Side-chain preferences of a minibinder against a MazG-related protein

Let us begin with the surface that the binder covered. It lay mainly on helices near the C-terminal end of our target, a MazG-related protein from Pseudomonadota, where small and hydrophobic side chains sat among polar and charged ones.

Here is the target sequence, which may be a single domain of the protein: MHRKALEWIVNLLESKQIPFQVCGGLAAIGYGSKRPLNDIDLFVPGERFQEVATAVKERISKPAGHYCEEGWDLEYLQCKYEGCKVEIGNADNTKILNSTHGRWETLRIDFSDTQHKTIFGLEIPLMSQANLIRYKSVLGRPVDLQDIKAMNAYTALSILP

And here is the starting design, a helical minibinder of 63 residues: NDSEEEMEEMVYQEAAIFVVAVLERDKISDDEFKEIVNRFKKLYEKYPDYVSEADVELLKKLL

This is the structural model for those sequences.
Amino acid sequence: MHRKALEWIVNLLESKQIPFQVCGGLAAIGYGSKRPLNDIDLFVPGERFQEVATAVKERISKPAGHYCEEGWDLEYLQCKYEGCKVEIGNADNTKILNSTHGRWETLRIDFSDTQHKTIFGLEIPLMSQANLIRYKSVLGRPVDLQDIKAMNAYTALSILP
Amino acid sequence: NDSEEEMEEMVYQEAAIFVVAVLERDKISDDEFKEIVNRFKKLYEKYPDYVSEADVELLKKLL
């Protein structure tokens, strides 16, 4: 289920030469997280966001617009591919709620700092491990802390001889 | 208990800062890196039971 949806959105964005970064739980799996995946999350550059919205319009389940929910304040859309949710965020002006002091922080997404990993047999452009850890530590939800623990262990194995 | 949970969360946040510094080593000065490593070392010395085994192993290889 997730593989087909991932393959669909990756092929679509690559065919249009739209830069993107996979984030969230799927990116965390690419860096050692083992928890079950719920949906596919990714960002595109703001100047390409409306082009993406048009390209996926037949599958939209939550329209492109501004949302403030679950510690996120951003423009995004949700689409579905064979029951799998794919959420596509506008990288511009995305904010996350800092769980420690209750204030909003800007999430910076640098598409030049994209890491490629094989996930489900597909080459996937991921948010860097450092940026993934950083934003999850700001959000601090239970699943974010679980992902950080796994990714820290992955880092230790990767650096240590 | 709530105080143990709060301590675990605080240590987890500090461990994230430490690991990010390791991953972005080439983006910070030697002095900044040493300060971050020393801060995490002091945290480990003060609260050894709250620091994960993986973070301890990483710290030990950097000292």
């Amino acid at each position: 289920m997730h593989r087909k949806a991932l393959e669909w959105i990756v092929n679509l964005l690559e065919s249009k030469q739209i830069p993107f970064q996979v984030c969230g739980g799927l990116a965390a799996i690419g860096y050692g997280s083992k928890r079950p995946l719920n949906d596919i999350d990714l960002f595109v550059p703001g100047e390409r966001f409306q082009e993406v919205a048009t390209a996926v319009k037949e599958r939209i389940s939550k329209p492109a617009g501004h949302y403030c929910e679950e510690g996120w304040d951003l423009e995004y859309l949700q689409c579905k591919y064979e029951g799998c949710k794919v959420e596509i965020g506008n990288a511009d002006n995305t904010k996350i709620l800092n769980s420690t002091h209750g204030r909003w922080e800007t999430l910076r997404i640098d598409f030049s700092d994209t890491q490629h990993k094989t996930i489900f047999g597909l080459e996937i452009p991921l948010m860097s491990q450092a940026n993934l850890i950083r934003y999850k530590s700001v959000l601090g939800r239970p699943v974010d802390l679980q992902d950080i623990k796994a990714m820290n262990a992955y880092t230790a194995l990767s650096i240590l001889p | 208990n709530d105080s143990e949970e709060e301590m675990e969360e605080m240590v987890y946040q500090e461990a994230a800062i430490f690991v990010v510094a390791v991953l972005e080593r080439d983006k910070i000065s030697d002095d900044e890196f040493k300060e971050i490593v020393n801060r995490f070392k002091k945290l480990y010395e003060k609260y050894p039971d709250y620091v994960s085994e993986a973070d301890v192993e990483l710290l030990k290889k950097l000292l």

Every structure and every change in binding that I describe was computed, and none was measured. Each mutant was compared with the parent sequence, by which I mean the best design up to that point.

1. The modeled complex suggested that K61R left binding about the same as in the parent sequence. Lys61, in the binder's third helix, rested against target Leu160, and arginine did likewise. Both carry a positive charge on a long stalk, which probably made them interchangeable here. The parent sequence stayed.

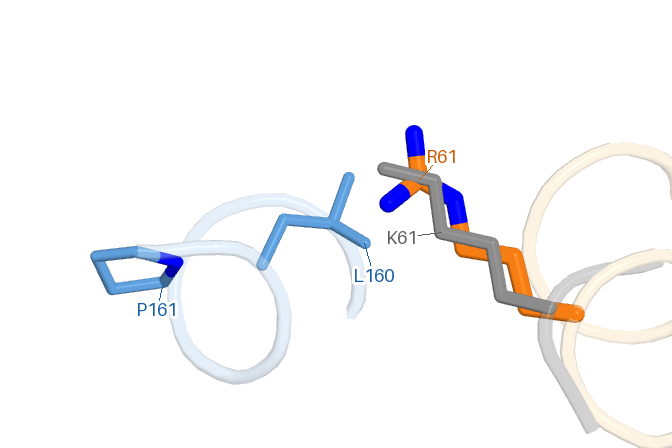
K61R is shown near target Leu160 and Pro161, with the old side chain in gray, the new one in orange and target residues in blue. In every panel, a dashed line is a polar contact in that particular model; some don't hold up in repeat predictions, and the text doesn't count them.

2. L23Y was predicted to render the binder far less potent at binding the target. Leu23, in the binder's first helix, nestled against target Gln129, Ala130 and Thr155. With tyrosine, the binder could not be placed reliably, perhaps because a large ring did not fit there. Leucine was retained.

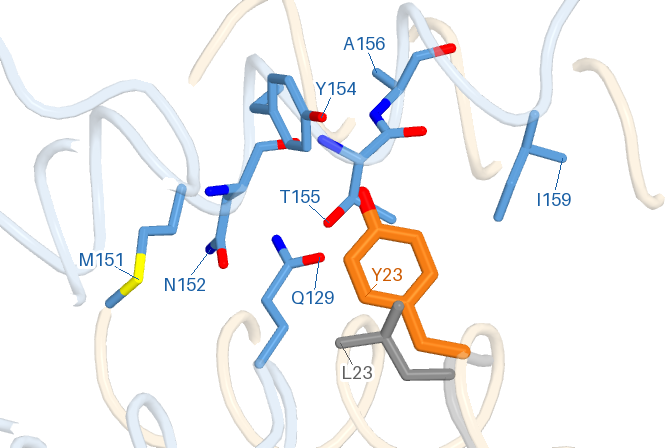
L23Y is overlaid on the parent's pose, near target Gln129, Asn152 and Thr155.

3. L58H left the design a weaker predicted binder and was dropped. Leu58, in the binder's third helix, lay against target Ile159. Histidine instead met target Thr155 and Ala156, hydrogen bonding to the latter's backbone. Apparently that polar bond did not repay the lost hydrophobic contact.

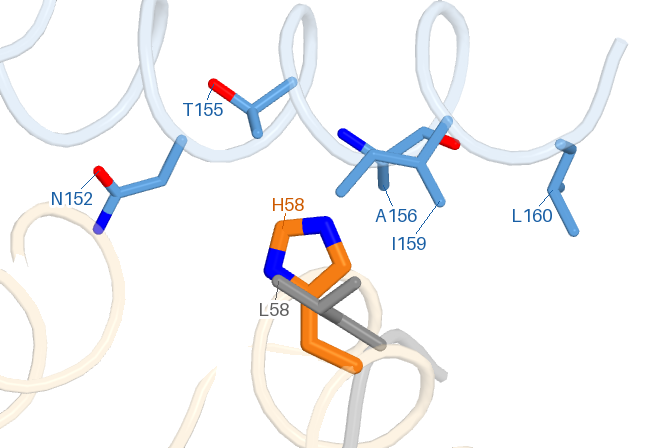
L58H is shown with target Thr155, Ala156 and Ile159.

4. The modeled complex suggested that A54I loosened binding, so alanine stayed. Either side chain reached from the binder's third helix to target Ala153. However, binder Asp55 lost its hydrogen bond to target Asn152, and binder Gln13 lost its bond to the backbone of target Ser137. The branched side chain may have nudged the binder out of position.

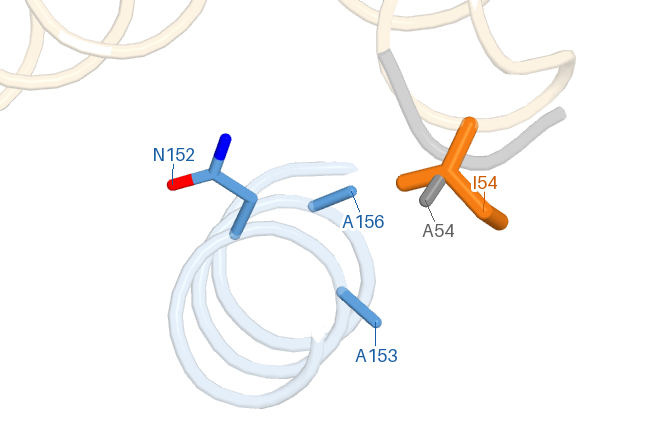
A54I is shown with target Asn152, Ala153 and Ala156.

5. E57V rendered the binder neither noticeably more nor less potent in the prediction and was not kept. Glu57, in the binder's third helix, only grazed target Leu160, and valine only grazed target Ala156. This position seemed to lie at the fringe of the interface.

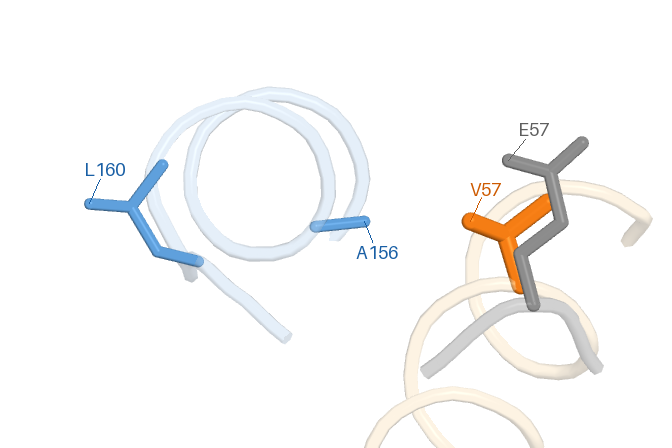
E57V is shown with target Ala156 and Leu160.

6. E57D left the design an about equally good binder, as computed. The shorter acid traded the faint touch on target Leu160 for no lasting contact, while binder Tyr12 picked up target Gly140. Neither change appeared to matter much, and the parent sequence stood.

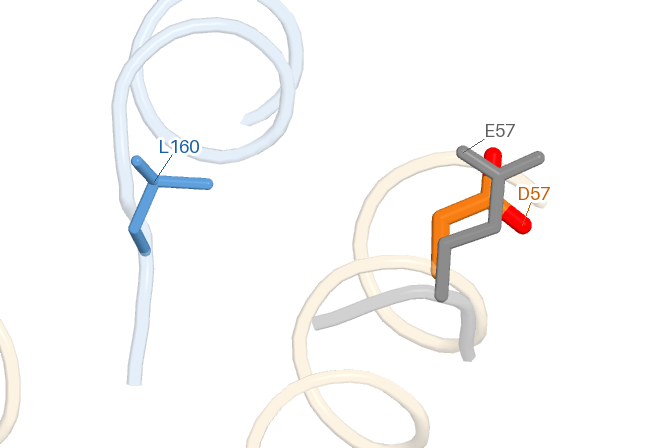
E57D is shown beside target Leu160.

7. The modeling suggested that V19F greatly loosened binding. Val19, in the binder's first helix, sat against target Asn152 and Thr155, and the mutant had no dependable bound arrangement. I would infer that the helices approached too closely here to admit a phenyl ring. Valine stayed.

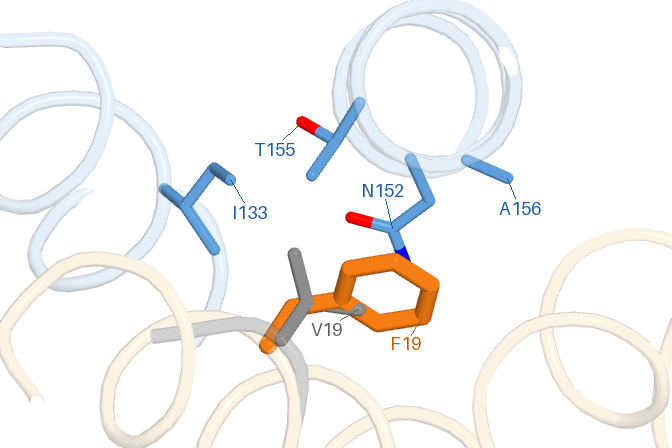
V19F is shown with target Ile133, Asn152, Thr155 and Ala156.

8. V20I + A54N rendered the binder about as potent as before in the prediction, and neither substitution was adopted. In the binder's first helix, Ile20 kept valine's contacts with target Ala130 and Ile133 and also reached Arg134. Binder Asn54 still touched target Ala153. Both substitutions may have been tolerated, although opposing effects could have canceled.

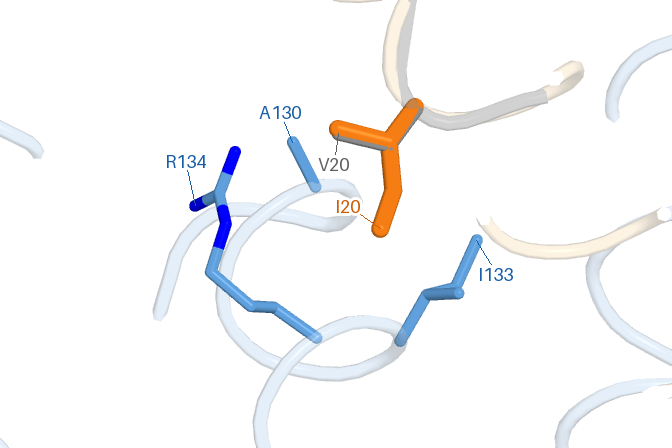
V20I is shown with target Ala130, Ile133 and Arg134.

9. L23F left the design a much weaker predicted binder and was set aside. Where leucine had fitted against target Gln129, Ala130 and Thr155, phenylalanine gave no trustworthy complex. Since it lacks tyrosine's hydroxyl, the ring itself was the likely problem in both mutants.

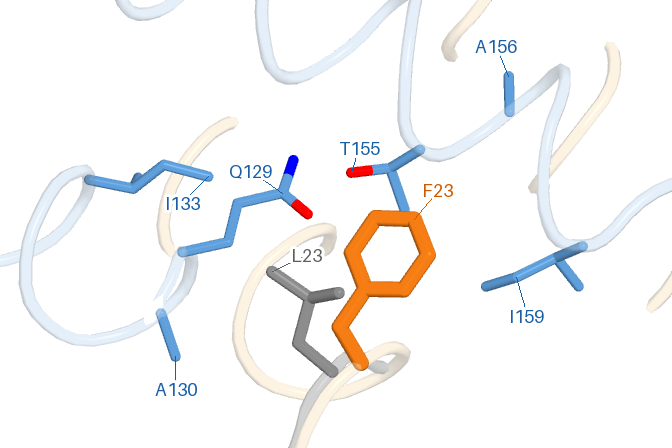
L23F is overlaid on the parent's pose, near target Gln129, Ala130 and Thr155.

10. The modeled complex suggested that Y12M tightened binding. Tyr12, in the binder's first helix, had leaned on target Leu145 and Ile148, whereas methionine lay against target Lys149. Binder Glu9 and Ala16 now met target Leu145 and Ile148, respectively, although binder Asp55 lost its hydrogen bond. The flexible, nonpolar chain may have let the helix settle better. This mutant became the parent sequence.

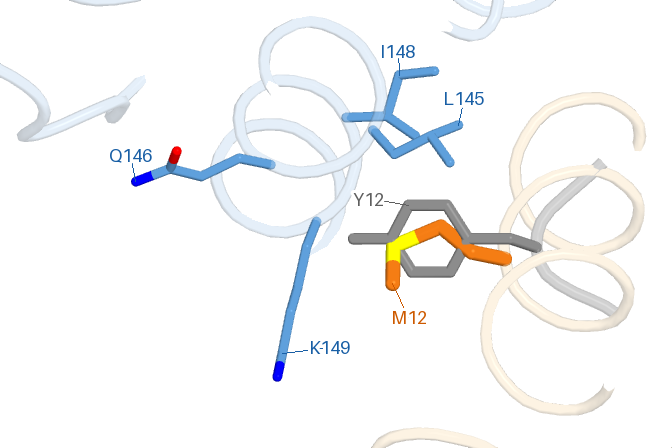
Y12M is shown with target Leu145, Ile148 and Lys149.

11. E57I + L62F was predicted to render the binder more potent, and both substitutions were carried forward. Both lay in the binder's third helix, where Glu57 had brushed target Leu160 and Leu62 had made no lasting contact. Neither new side chain held on to the target. Elsewhere, binder Asp55 regained its bond to target Asn152 and binder Leu58 added target Ala156, while binder Ala16 and Lys61 lost contacts. These shifts did not clearly explain the gain, and neither substitution can be credited alone.

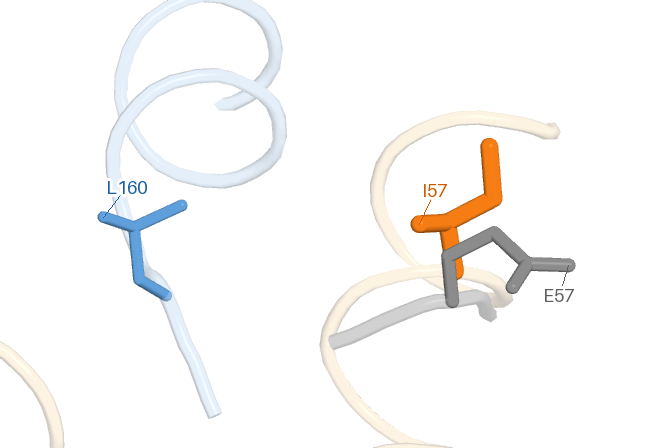
E57I is shown beside target Leu160.

12. E9K left the design a far stronger predicted binder and gave us a new parent sequence. Glu9, in the binder's first helix, had rested on target Leu145. Lysine kept that contact, reached target Gly140 and hydrogen bonded to target Ser99, both in loops. Its long chain probably served for packing while delivering an amino group to a polar partner.

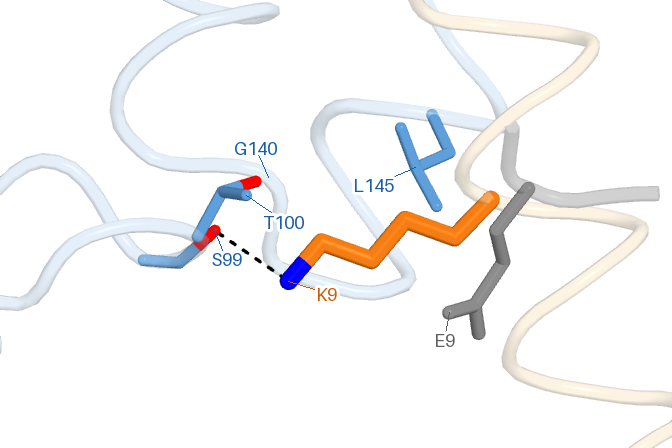
E9K is shown with target Ser99, Thr100, Gly140 and Leu145.

13. The modeling suggested that V20E sharply loosened binding. Binder Val20 had covered target Ala130 and Ile133, and with glutamate no convincing placement emerged. Burying a charge against that nonpolar patch was presumably too costly, and valine was kept.

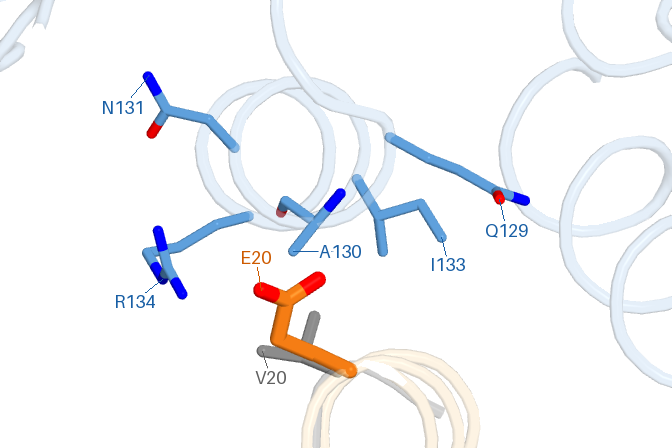
V20E is overlaid on the parent's pose, near target Ala130, Ile133 and Arg134.

14. K9M + A54K rendered the binder far less potent in the prediction and was discarded. Binder Met9 still touched target Leu145 but gave up target Gly140 and the hydrogen bond to Ser99. Binder Lys54, like alanine, met target Ala153. The lost loop contacts offered a plausible cause, but the longer, charged side chain at position 54 may have contributed.

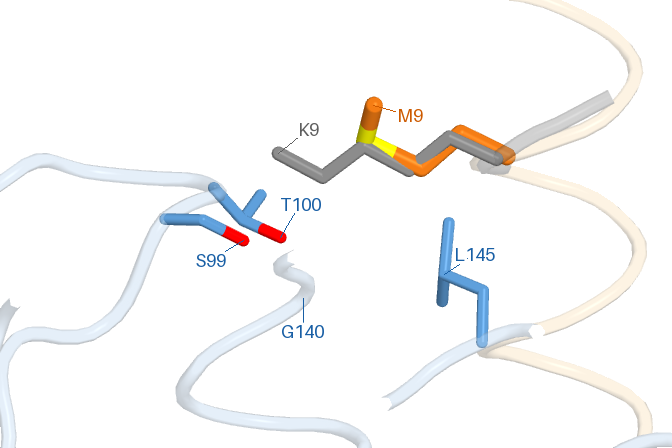
K9M is shown with target Ser99, Thr100, Gly140 and Leu145.

15. E24N + N38K left the design a weaker binder, as computed, so the parent sequence stayed. Glu24, in the binder's first helix, had lain against target Ala130 and formed a salt bridge with target Arg134. The shorter, neutral asparagine hardly reached either. Position 38, in the binder's second helix, had no persistent target contact before or after. I suspect the lost salt bridge, though the substitutions were not separated.

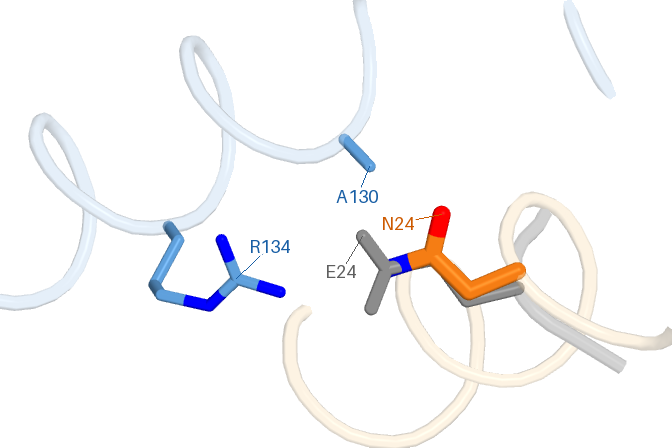
E24N is shown with target Ala130 and Arg134.

16. The modeled complex suggested that M12H greatly loosened binding. In this parent sequence, binder Met12 spanned target Leu145, Ile148 and Lys149, whereas histidine merely skimmed Ile148. Binder Lys9 also lost target Gly140, and binder Gln13 lost its bond to the backbone of target Ser137. A rigid, polar ring seemed poorly suited to this largely greasy patch, and methionine stayed.

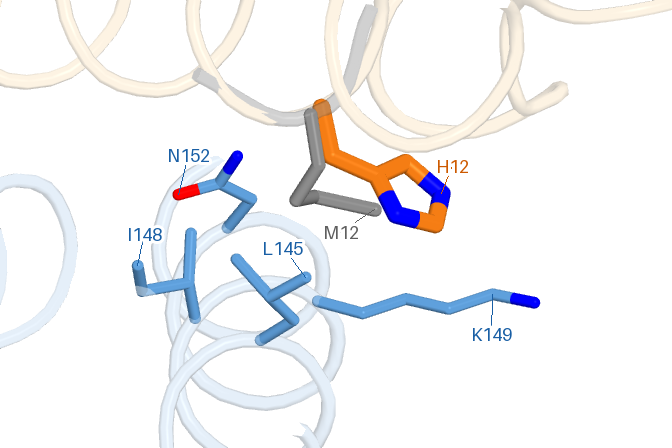
M12H is shown with target Leu145, Ile148 and Lys149.

17. M12I + L23T was predicted to render the binder far less potent and was not adopted. Binder Ile12 preserved methionine's contacts with target Leu145, Ile148 and Lys149, but binder Thr23 scarcely reached leucine's partners, target Gln129, Ala130 and Thr155. That pointed to the smaller, more polar threonine, without clearing isoleucine.

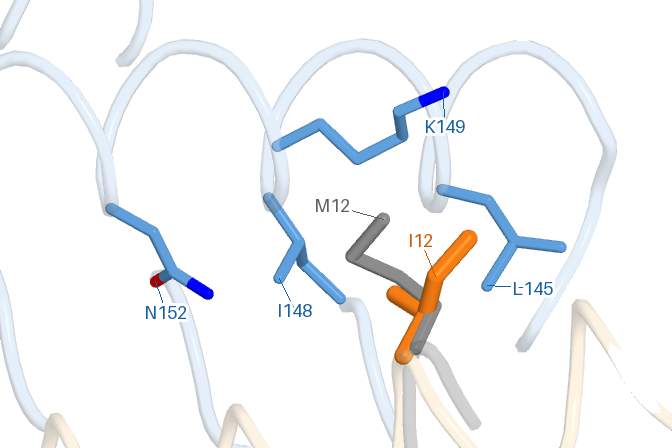
M12I is shown with target Leu145, Ile148 and Lys149.

The best design overall was therefore mutant 12, which carried E9K + Y12M + E57I + L62F and was predicted to bind far better than the starting design. Its interface was modeled with confidence.

Here is its sequence: NDSEEEMEKMVMQEAAIFVVAVLERDKISDDEFKEIVNRFKKLYEKYPDYVSEADVILLKKFL

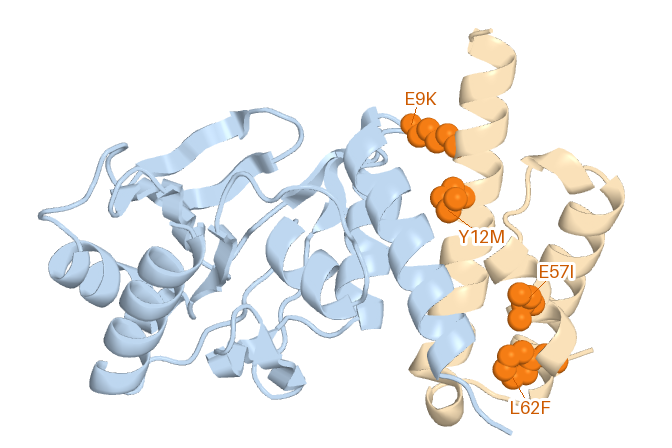
The whole final complex is shown with the target in pale blue, the binder in pale orange and the side chains that differ from the start as orange spheres.

So what did this target want from a binder? The predictions favored a first helix with well-sized aliphatic side chains: Val19 against target Asn152 and Thr155, Val20 or perhaps isoleucine against target Ala130 and Ile133, and Leu23 against target Gln129, Ala130 and Thr155. Earlier in that helix, they preferred a flexible, nonpolar Met12 over target Leu145, Ile148 and Lys149, and a long hydrogen-bond donor, Lys9, reaching target Ser99. Alongside these, binder Gln13 hydrogen bonded to target Thr100 and the Ser137 backbone, and the binder's acidic Glu24 paired with target Arg134.

On the binder's third helix, the favored design had a small Ala54 against target Ala153, Asp55 bonded to target Asn152, and a hydrophobic Leu58 against target Ala156 and Ile159. Binder Ile57 and Phe62 were favored as a pair, for reasons that remained unclear.

Among binder substitutions, the predictions argued most strongly against aromatic rings at positions 19 and 23, an acid at 20 and histidine at 12, and also against histidine at 58 and isoleucine at 54. Less certainly, because the evidence came from paired substitutions, they favored leaving Leu23 at full size and the Glu24 salt bridge intact.